Q: The target is the HTH-type transcriptional regulator ImmR from Bacillota, or possibly one domain of it: MDYIGLGRRIRTQRKLQGMTQKTLAEKAGISLPFYGHIERGTRKASLETIISIANALRVSTDLLLQDSLLGSLYTDDSDLSARQRALINDIVNVLREHDQ

The starting minibinder is: LKEKLEKLLRQLEEFSSKEAVRFFIFFFDRVAKAYDAGEVSSESIIAVLKILRESDKFDSIPKKFIQQLIDVFEKYPDVSADEALDIIDEEDDQ

Backbone model:
Amino acid sequence: MDYIGLGRRIRTQRKLQGMTQKTLAEKAGISLPFYGHIERGTRKASLETIISIANALRVSTDLLLQDSLLGSLYTDDSDLSARQRALINDIVNVLREHDQ
Amino acid sequence: LKEKLEKLLRQLEEFSSKEAVRFFIFFFDRVAKAYDAGEVSSESIIAVLKILRESDKFDSIPKKFIQQLIDVFEKYPDVSADEALDIIDEEDDQ
């Protein structure tokens, strides 16, 4: 499990919803210190904890777990369109080319 | 750089606000990985974030977060992506 990637996605989603760490921890039913460790990837979140956080954020667990899935196992059908993926790839490539 | 990014990011006009937020999550994760690997500069991240900040697809809360990222990378161009997020959370705590 890529716990650092999990923590970053949780953190980014929380920030985009305007929640504090305290508010999200309370909604997920876990302590603030334990939640903080999860965001930094310094503690292993159980599946139950990941589900509680996903429910508190109102997002799918797949969005949070994407860094732990092999690319070939991810089936993109509606969650992030092929067009959106291509756009992200194109942006990153433009940045890489510019910075080389 | 800006002209190429603006051309690419016109596609955002086709997204709903929900789709734009979803796009940003995956976008930032990919850019953060490239940045931490030394493949992309903080200046380049700032350039993309400034274009995204001006999009009508992001409400005030996502725009605040985008602005916070811009501010941190301008002030601390050498921090990791996760250190930038730590700095933002410390500011939100007062």
């Amino acid at each position: 499990m890529d716990y650092i990637g999990l923590g970053r996605r949780i953190r980014t989603q929380r920030k985009l919803q305007g929640m504090t760490q305290k508010t999200l921890a309370e909604k997920a039913g876990i302590s603030l210190p334990f939640y903080g460790h999860i965001e930094r990837g310094t503690r292993k979140a159980s599946l139950e904890t990941i589900i509680s956080i996903a429910n508190a954020l109102r997002v799918s667990t797949d969005l949070l777990l994407q860094d732990s899935l092999l690319g070939s196992l991810y089936t993109d059908d509606s969650d992030l369109s092929a067009r959106q993926r291509a756009l992200i790839n194109d942006i990153v490539n433009v940045l890489r080319e510019h910075d080389q | 750089l800006k002209e190429k990014l603006e051309k690419l990011l016109r596609q955002l006009e086709e997204f709903s606000s929900k789709e734009a937020v979803r796009f940003f999550i995956f976008f930032f994760d990919r850019v953060a990985k490239a940045y931490d690997a030394g493949e992309v500069s903080s200046e380049s991240i700032i350039a993309v974030l400034k274009i995204l900040r001006e999009s009508d697809k992001f409400d005030s809360i996502p725009k605040k977060f985008i602005q916070q990222l811009i501010d941190v990378f301008e002030k601390y161009p050498d921090v990791s992506a996760d250190e930038a997020l730590d700095i933002i959370d410390e500011e939100d705590d007062q």

Every structure and binding verdict here comes from computation, not experiment. What does Q11I do to the binder?

A: Predicted affinity is essentially unchanged, and the starting design remains the parent. Gln11, in the binder's first helix, rests against target Leu87, and isoleucine does the same. A more hydrophobic side chain seems to add little here.

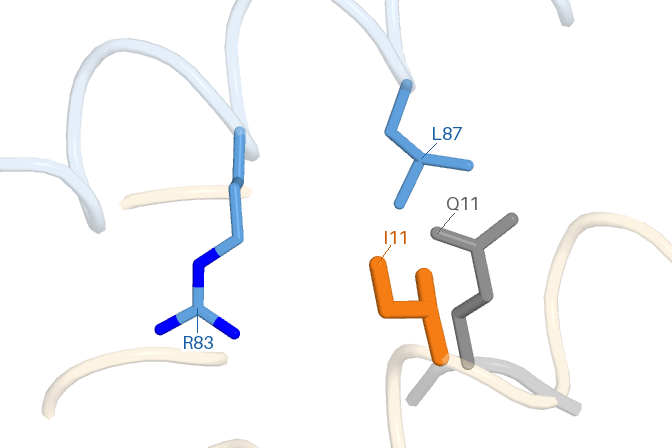
Q11I near target Arg83 and Leu87, with the old side chain in gray, the new one in orange and target residues in blue. Throughout, dashed lines are the polar contacts of just the one model drawn; a bond that most other predictions lack is treated as absent in the text.

Q: What about E19D+R22Q+R30N?

A: The calculation disfavors it, so it is dropped. All three sit in binder helix 2. Asp19 forms a hydrogen bond to target Gln84, which Glu19 only grazes. Gln22 stays against target Leu63 but lacks the arginine's salt bridge to Asp79, and Asn30 stays against Ile88 without the hydrogen bond to Asn89. The lost polar links may outweigh the new one, though the substitutions cannot be judged separately.

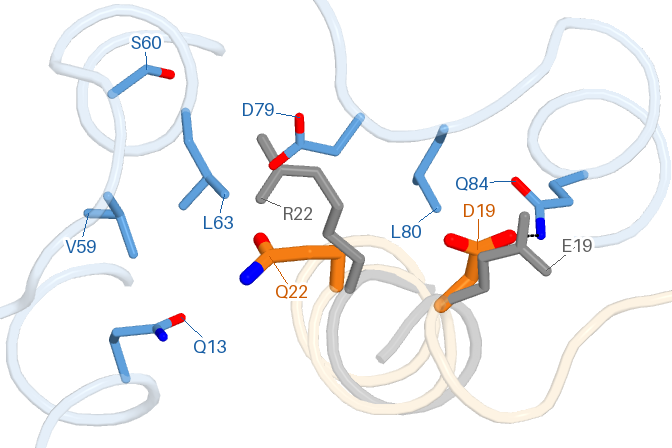
R22Q and E19D, with target residues including Leu63, Asp79 and Gln84.

Q: How does L5V fare?

A: It is predicted to bind more weakly, and the parent stays. In binder helix 1, Leu5 reaches target Leu95, whereas the shorter valine meets Ile91. Further along, binder Glu14 loses its salt bridge to target Arg83 and Phe15 leaves Gln84, suggesting that the helix settles differently.

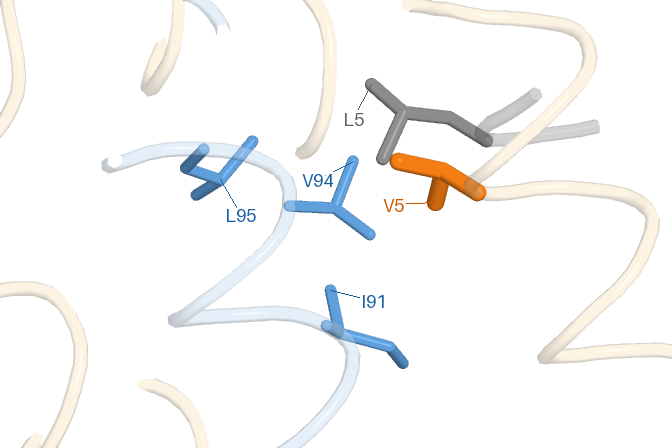
L5V beside target Ile91, Val94 and Leu95.

Q: And F23M?

A: Predicted affinity is lower, so phenylalanine is kept. Its ring projects from binder helix 2 onto target Leu87, Ile88 and Ile91. Methionine retains Ile88 but trades the others for Leu80 and Gln84. A broad, rigid ring probably covers this hydrophobic patch better than a flexible chain.

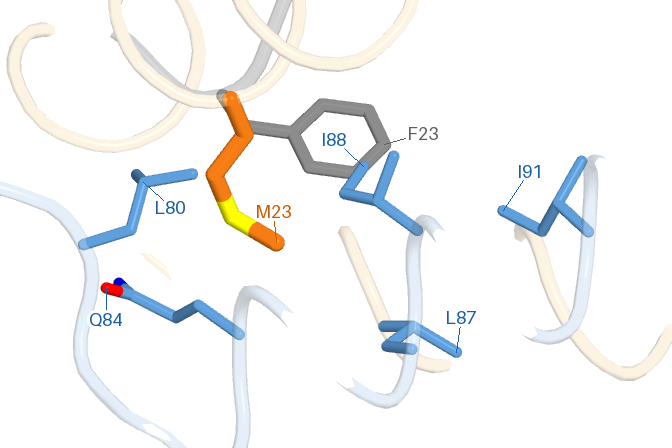
F23M among target Leu80, Gln84, Leu87, Ile88 and Ile91.

Q: What happens with K4R+I25T+K33E?

A: This variant is predicted to bind more tightly and becomes the parent. In binder helix 1, Arg4 keeps the lysine's contact with target Val94 and adds a salt bridge to Glu97. In helix 2, Thr25 holds on to target Thr12 and Leu63, exchanges Leu16 for Arg9, and hydrogen-bonds to Gln13, which isoleucine could only lean against. Glu33, in the same helix, gives up the lysine's salt bridge to target Asp67 and has no lasting partner. The new polar links plausibly help, but this step isolates none of the substitutions.

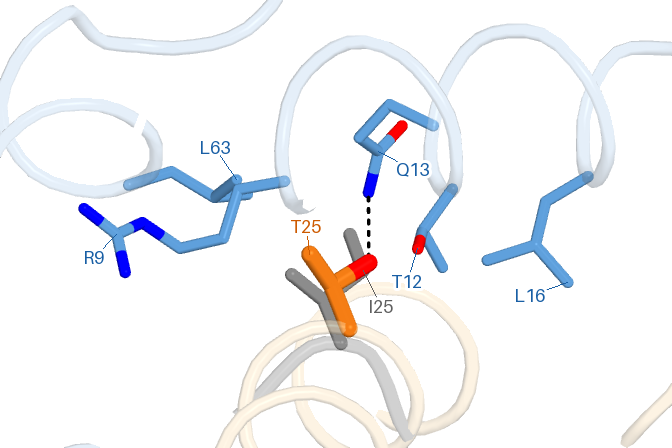
I25T with target Arg9, Thr12, Gln13, Leu16 and Leu63.

Q: What is the effect of G38T+E39D+I88M?

A: The predicted effect is strongly negative, and the set is discarded. In the binder loop after helix 2, position 38 has no persistent target contact either way, and Asp39 preserves the glutamate's salt bridge to target Arg96. In binder helix 5, Met88 lies against target Lys15, which isoleucine only brushes. These contacts do not explain the drop. Replacing glycine might strain the loop, but that is conjecture.

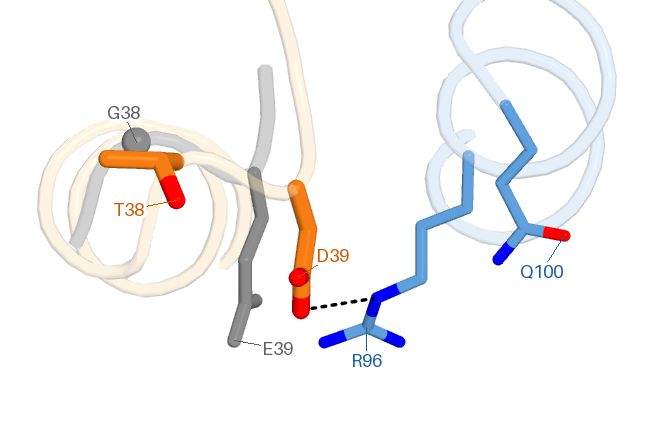
E39D and G38T near target Arg96 and Gln100.

Q: How about L8K+F23D+F27L?

A: Predicted affinity is far lower, and the parent is retained. No reliable bound arrangement emerges, so the new contacts are unknown. In the parent, Leu8 of helix 1 and Phe23 and Phe27 of helix 2 converge on target Ile91, with both rings also against Ile88. Putting charges into this hydrophobic cluster while removing its rings is likely to be costly.

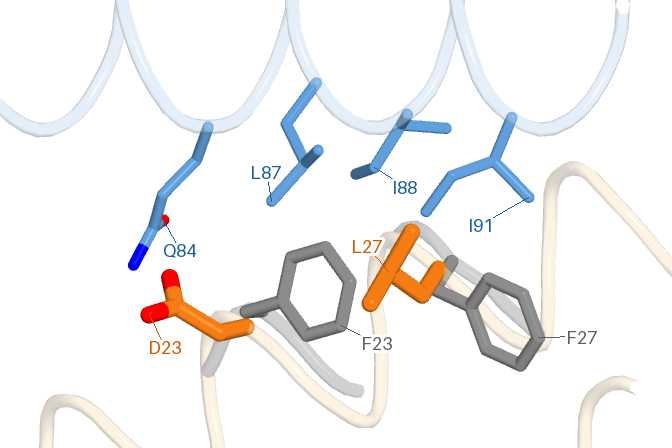
F23D and F27L, laid onto the parent's pose, with target Gln84, Leu87, Ile88 and Ile91.

Q: What does Q11E do?

A: It is disfavored by the calculation and is not kept. Glu11 in binder helix 1 only skims target Leu87 and Arg83, forming no salt bridge. Binder Phe15 also loses target Leu87, and Phe23 loses Ile91. Since glutamine and isoleucine perform alike, the likely problem is a charge beside this hydrophobic surface.

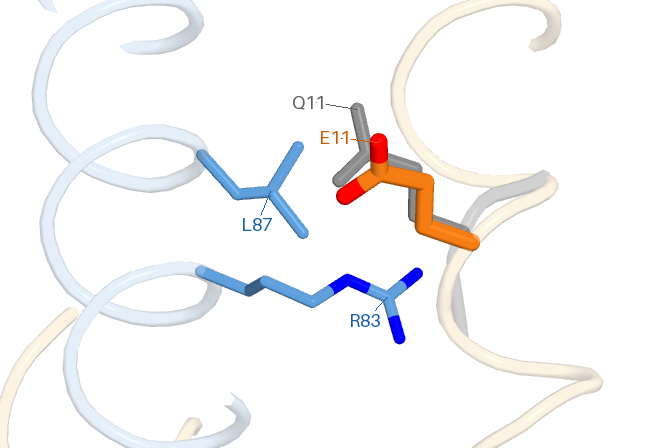
Q11E next to target Arg83 and Leu87.

Q: And R22Q+F24T+L85E?

A: The variant is predicted to bind much more weakly, so the parent stands. In this parent, Arg22 of helix 2 touches target Leu63, pairs with Asp62 and hydrogen-bonds to Ser81 and Gln84. Glutamine replaces all that with a hydrogen bond to the Asp79 backbone. Binder Thr24 keeps target Leu16 but loses the ring's contact with Thr12. In helix 5, Glu85 swaps the leucine's packing and backbone hydrogen bond with target Arg11 for a salt bridge, and hydrogen-bonds to Thr12. The new polar links may not repay the lost packing, though no single substitution can be blamed.

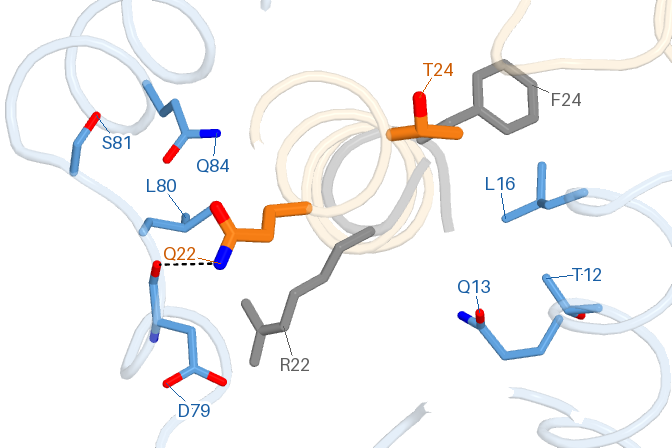
R22Q and F24T, with target residues including Thr12, Leu16, Asp79, Ser81 and Gln84.

Q: What comes of R4N?

A: The predicted effect is negative, and arginine stays. Near the start of binder helix 1, the short, neutral asparagine hardly reaches target Val94 and loses the salt bridge to Glu97. This suggests that length and positive charge are useful here, although it does not show that arginine beats the original lysine.

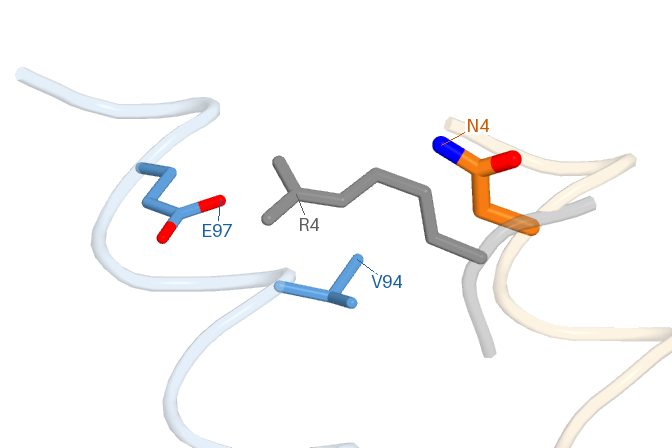
R4N beside target Val94 and Glu97.

Q: How does F26L compare?

A: The calculation favors it, and it is carried forward in the new parent. Phe26 in binder helix 2 touches target Arg9, Leu63 and Gln66, and leucine keeps the latter two. No new contact accounts for the gain. The smaller side chain may simply fit this partly polar spot more comfortably.

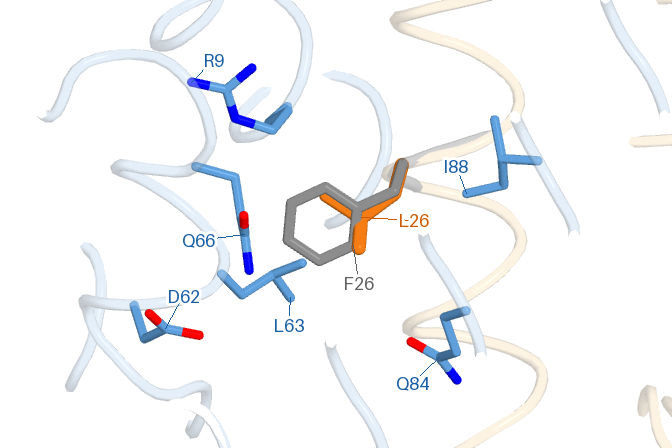
F26L with target residues including Arg9, Leu63 and Gln66.

Q: What about L9F?

A: Predicted affinity falls sharply, so leucine remains. Both side chains touch target Ile91 from binder helix 1. With the ring present, however, binder Glu14 loses its salt bridge to target Arg83, and Phe15 comes away from Leu80 and Leu87. The extra bulk probably displaces the helix.

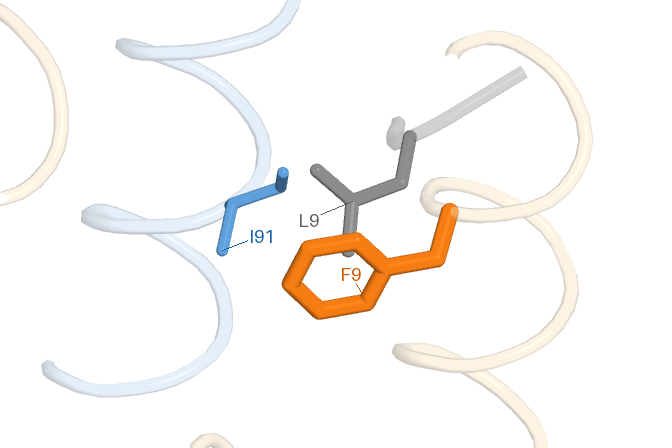
L9F against target Ile91.

Q: What does L26M+I61S+P62M do?

A: It is strongly disfavored by the calculation and set aside. Met26 in binder helix 2 abandons target Leu63 and Gln66 for Gln84 and Ile88, while binder Arg22 loses its hold on Leu63, Ser81 and Gln84. In helix 4, Ser61 lacks the isoleucine's contact with target Gln17 and only brushes Gly18. Met62 meets target Leu16 more fully than proline does. Rearranged packing in either helix could be responsible.

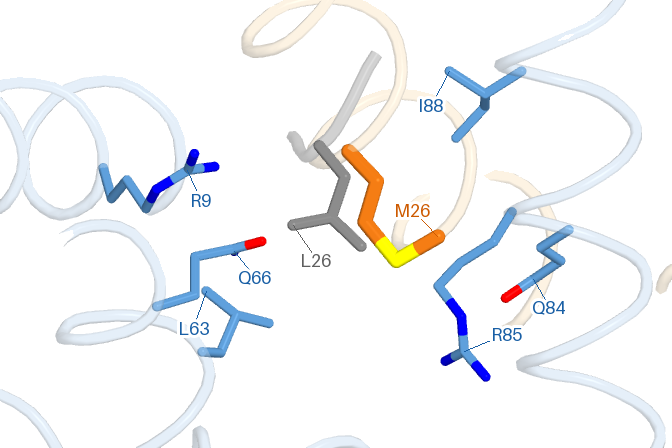
L26M, with target residues including Leu63, Gln66, Gln84 and Ile88.

Q: And F28L?

A: This variant is predicted to bind far more weakly, and the parent is unchanged. Either side chain only grazes target Thr12 from binder helix 2, so direct contact explains little. Nearby, though, binder Val21 loses target Leu16, Arg22 loses Leu63 and Phe24 loses Thr12. The ring may brace the binder so that these neighbors stay in place.

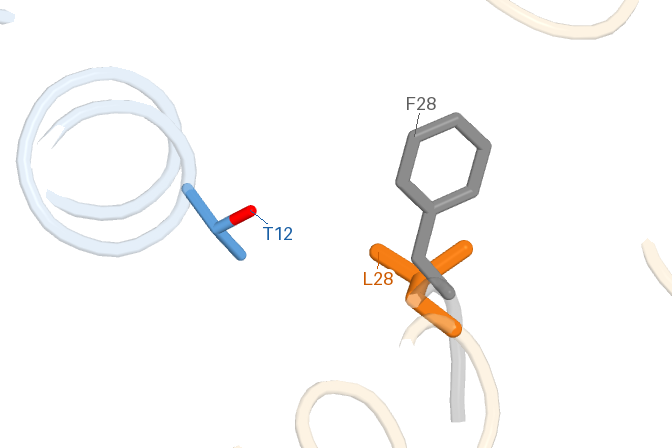
F28L near target Thr12.

Q: What is the outcome for F65Y?

A: The predicted effect is large and negative, so phenylalanine stays. From binder helix 4, tyrosine keeps the contacts with target Lys15 and Leu16 and adds Thr12, while binder Val48 loses target Ile91. The contacts do not clearly explain so large a loss. One possibility is that the hydroxyl is buried without a hydrogen-bonding partner.

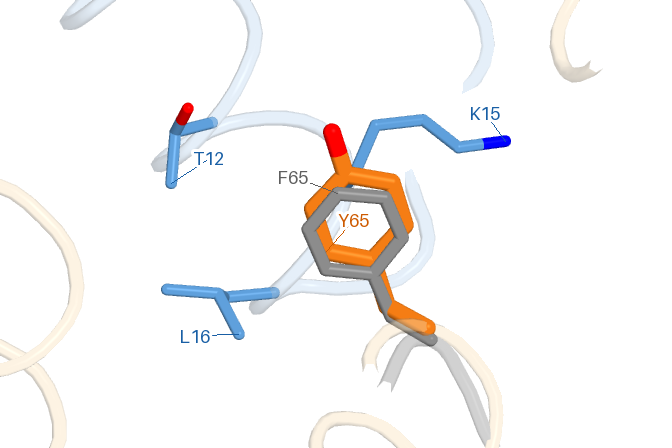
F65Y with target Thr12, Lys15 and Leu16.

Q: How does L8K+E39K+D56K fare?

A: Predicted affinity is much lower, and none of it is kept. Lys8 in binder helix 1 retains the leucine's contacts with target Asp90 and Ile91 and adds Leu87 and Val94, bringing a charge to a largely hydrophobic surface without forming a salt bridge. In the binder's loops, Lys39 loses the glutamate's salt bridge to target Arg96, and position 56 has no stable target contact before or after. The charges at 8 and 39 are both plausible causes, but neither is tested alone.

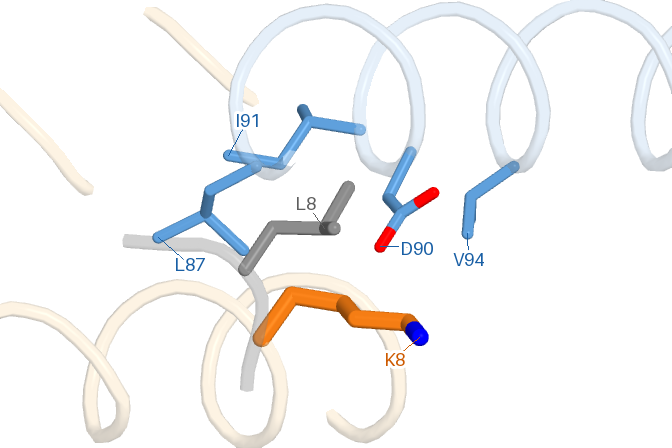
L8K among target Leu87, Asp90, Ile91 and Val94.

Q: What does R22N do?

A: It is predicted to bind more tightly and becomes the parent. In binder helix 2, asparagine keeps the contact with target Leu63 and hydrogen-bonds to Gln13, where arginine bonds to Ser81 and Gln84. Binder Lys18 also gains a hydrogen bond to the target Arg58 backbone, and Phe28 meets Arg8. The short amide may let the helix sit more snugly. Glutamine makes no such bond to Gln13, but it appears only alongside other substitutions, so that comparison is uncertain.

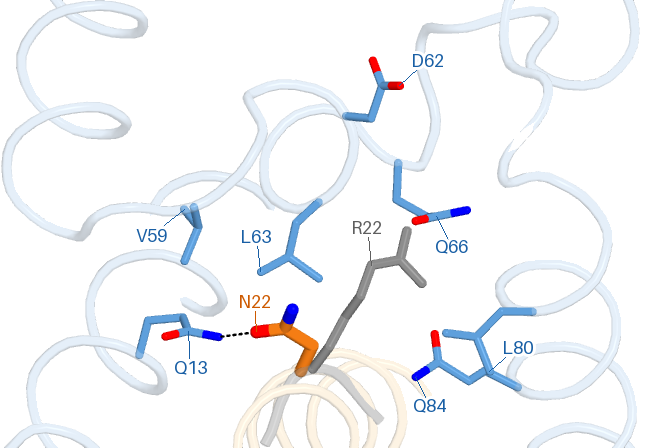
R22N with target residues including Gln13, Leu63 and Gln84.

Q: Which design is best overall?

A: The one carrying K4R+R22N+I25T+L26 in place of Phe26, together with K33E. Its predicted affinity is far higher than the starting design's, and its interface is modelled with confidence. Its sequence is: LKERLEKLLRQLEEFSSKEAVNFFTLFFDRVAEAYDAGEVSSESIIAVLKILRESDKFDSIPKKFIQQLIDVFEKYPDVSADEALDIIDEEDDQ

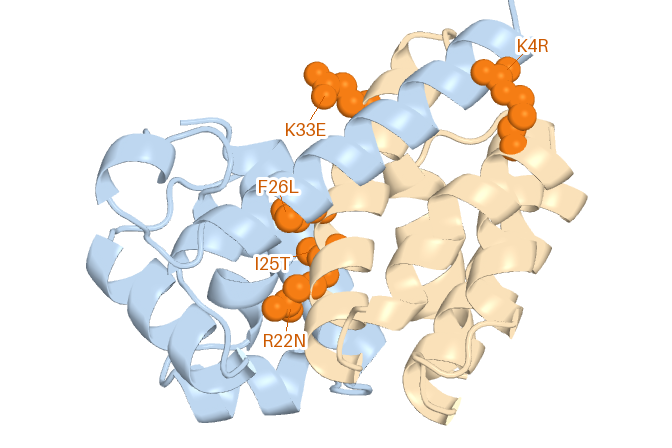
The final complex, with the target in pale blue, the binder in pale orange and side chains that differ from the start as orange spheres.

Q: What does this target want from a binder?

A: The predictions favor close-fitting hydrophobic cover over target Leu87, Ile88, Ile91 and Leu95. Binder Leu5, Leu9 and Phe23 each do better than the single replacement tried, and Leu8, Phe15 and Phe27 share that surface. Around target Thr12, Lys15 and Leu16, the predictions favor keeping binder Phe28 and Phe65, with Phe24 alongside.

Near target Gln13 and Leu63, they favor modest side chains: binder Asn22 and Leu26, each supported individually, and Thr25, supported only as part of a set. At the rim, a long, positive side chain at binder position 4 suits target Glu97. Binder Glu14 and Glu39 pair with target Arg83 and Arg96, and Asp29, Asp82, Asp86, Asp89 and Asp92 face the basic stretch from target Arg8 to Lys15, though none of these acids is tested alone.

The calculation disfavors a negative charge at binder position 11, a shorter side chain at 5, extra bulk at 9, a hydroxyl on the ring at 65 and removal of the rings at 23 or 28. Less certainly, it also argues against charges in the hydrophobic cluster at 8 and 23.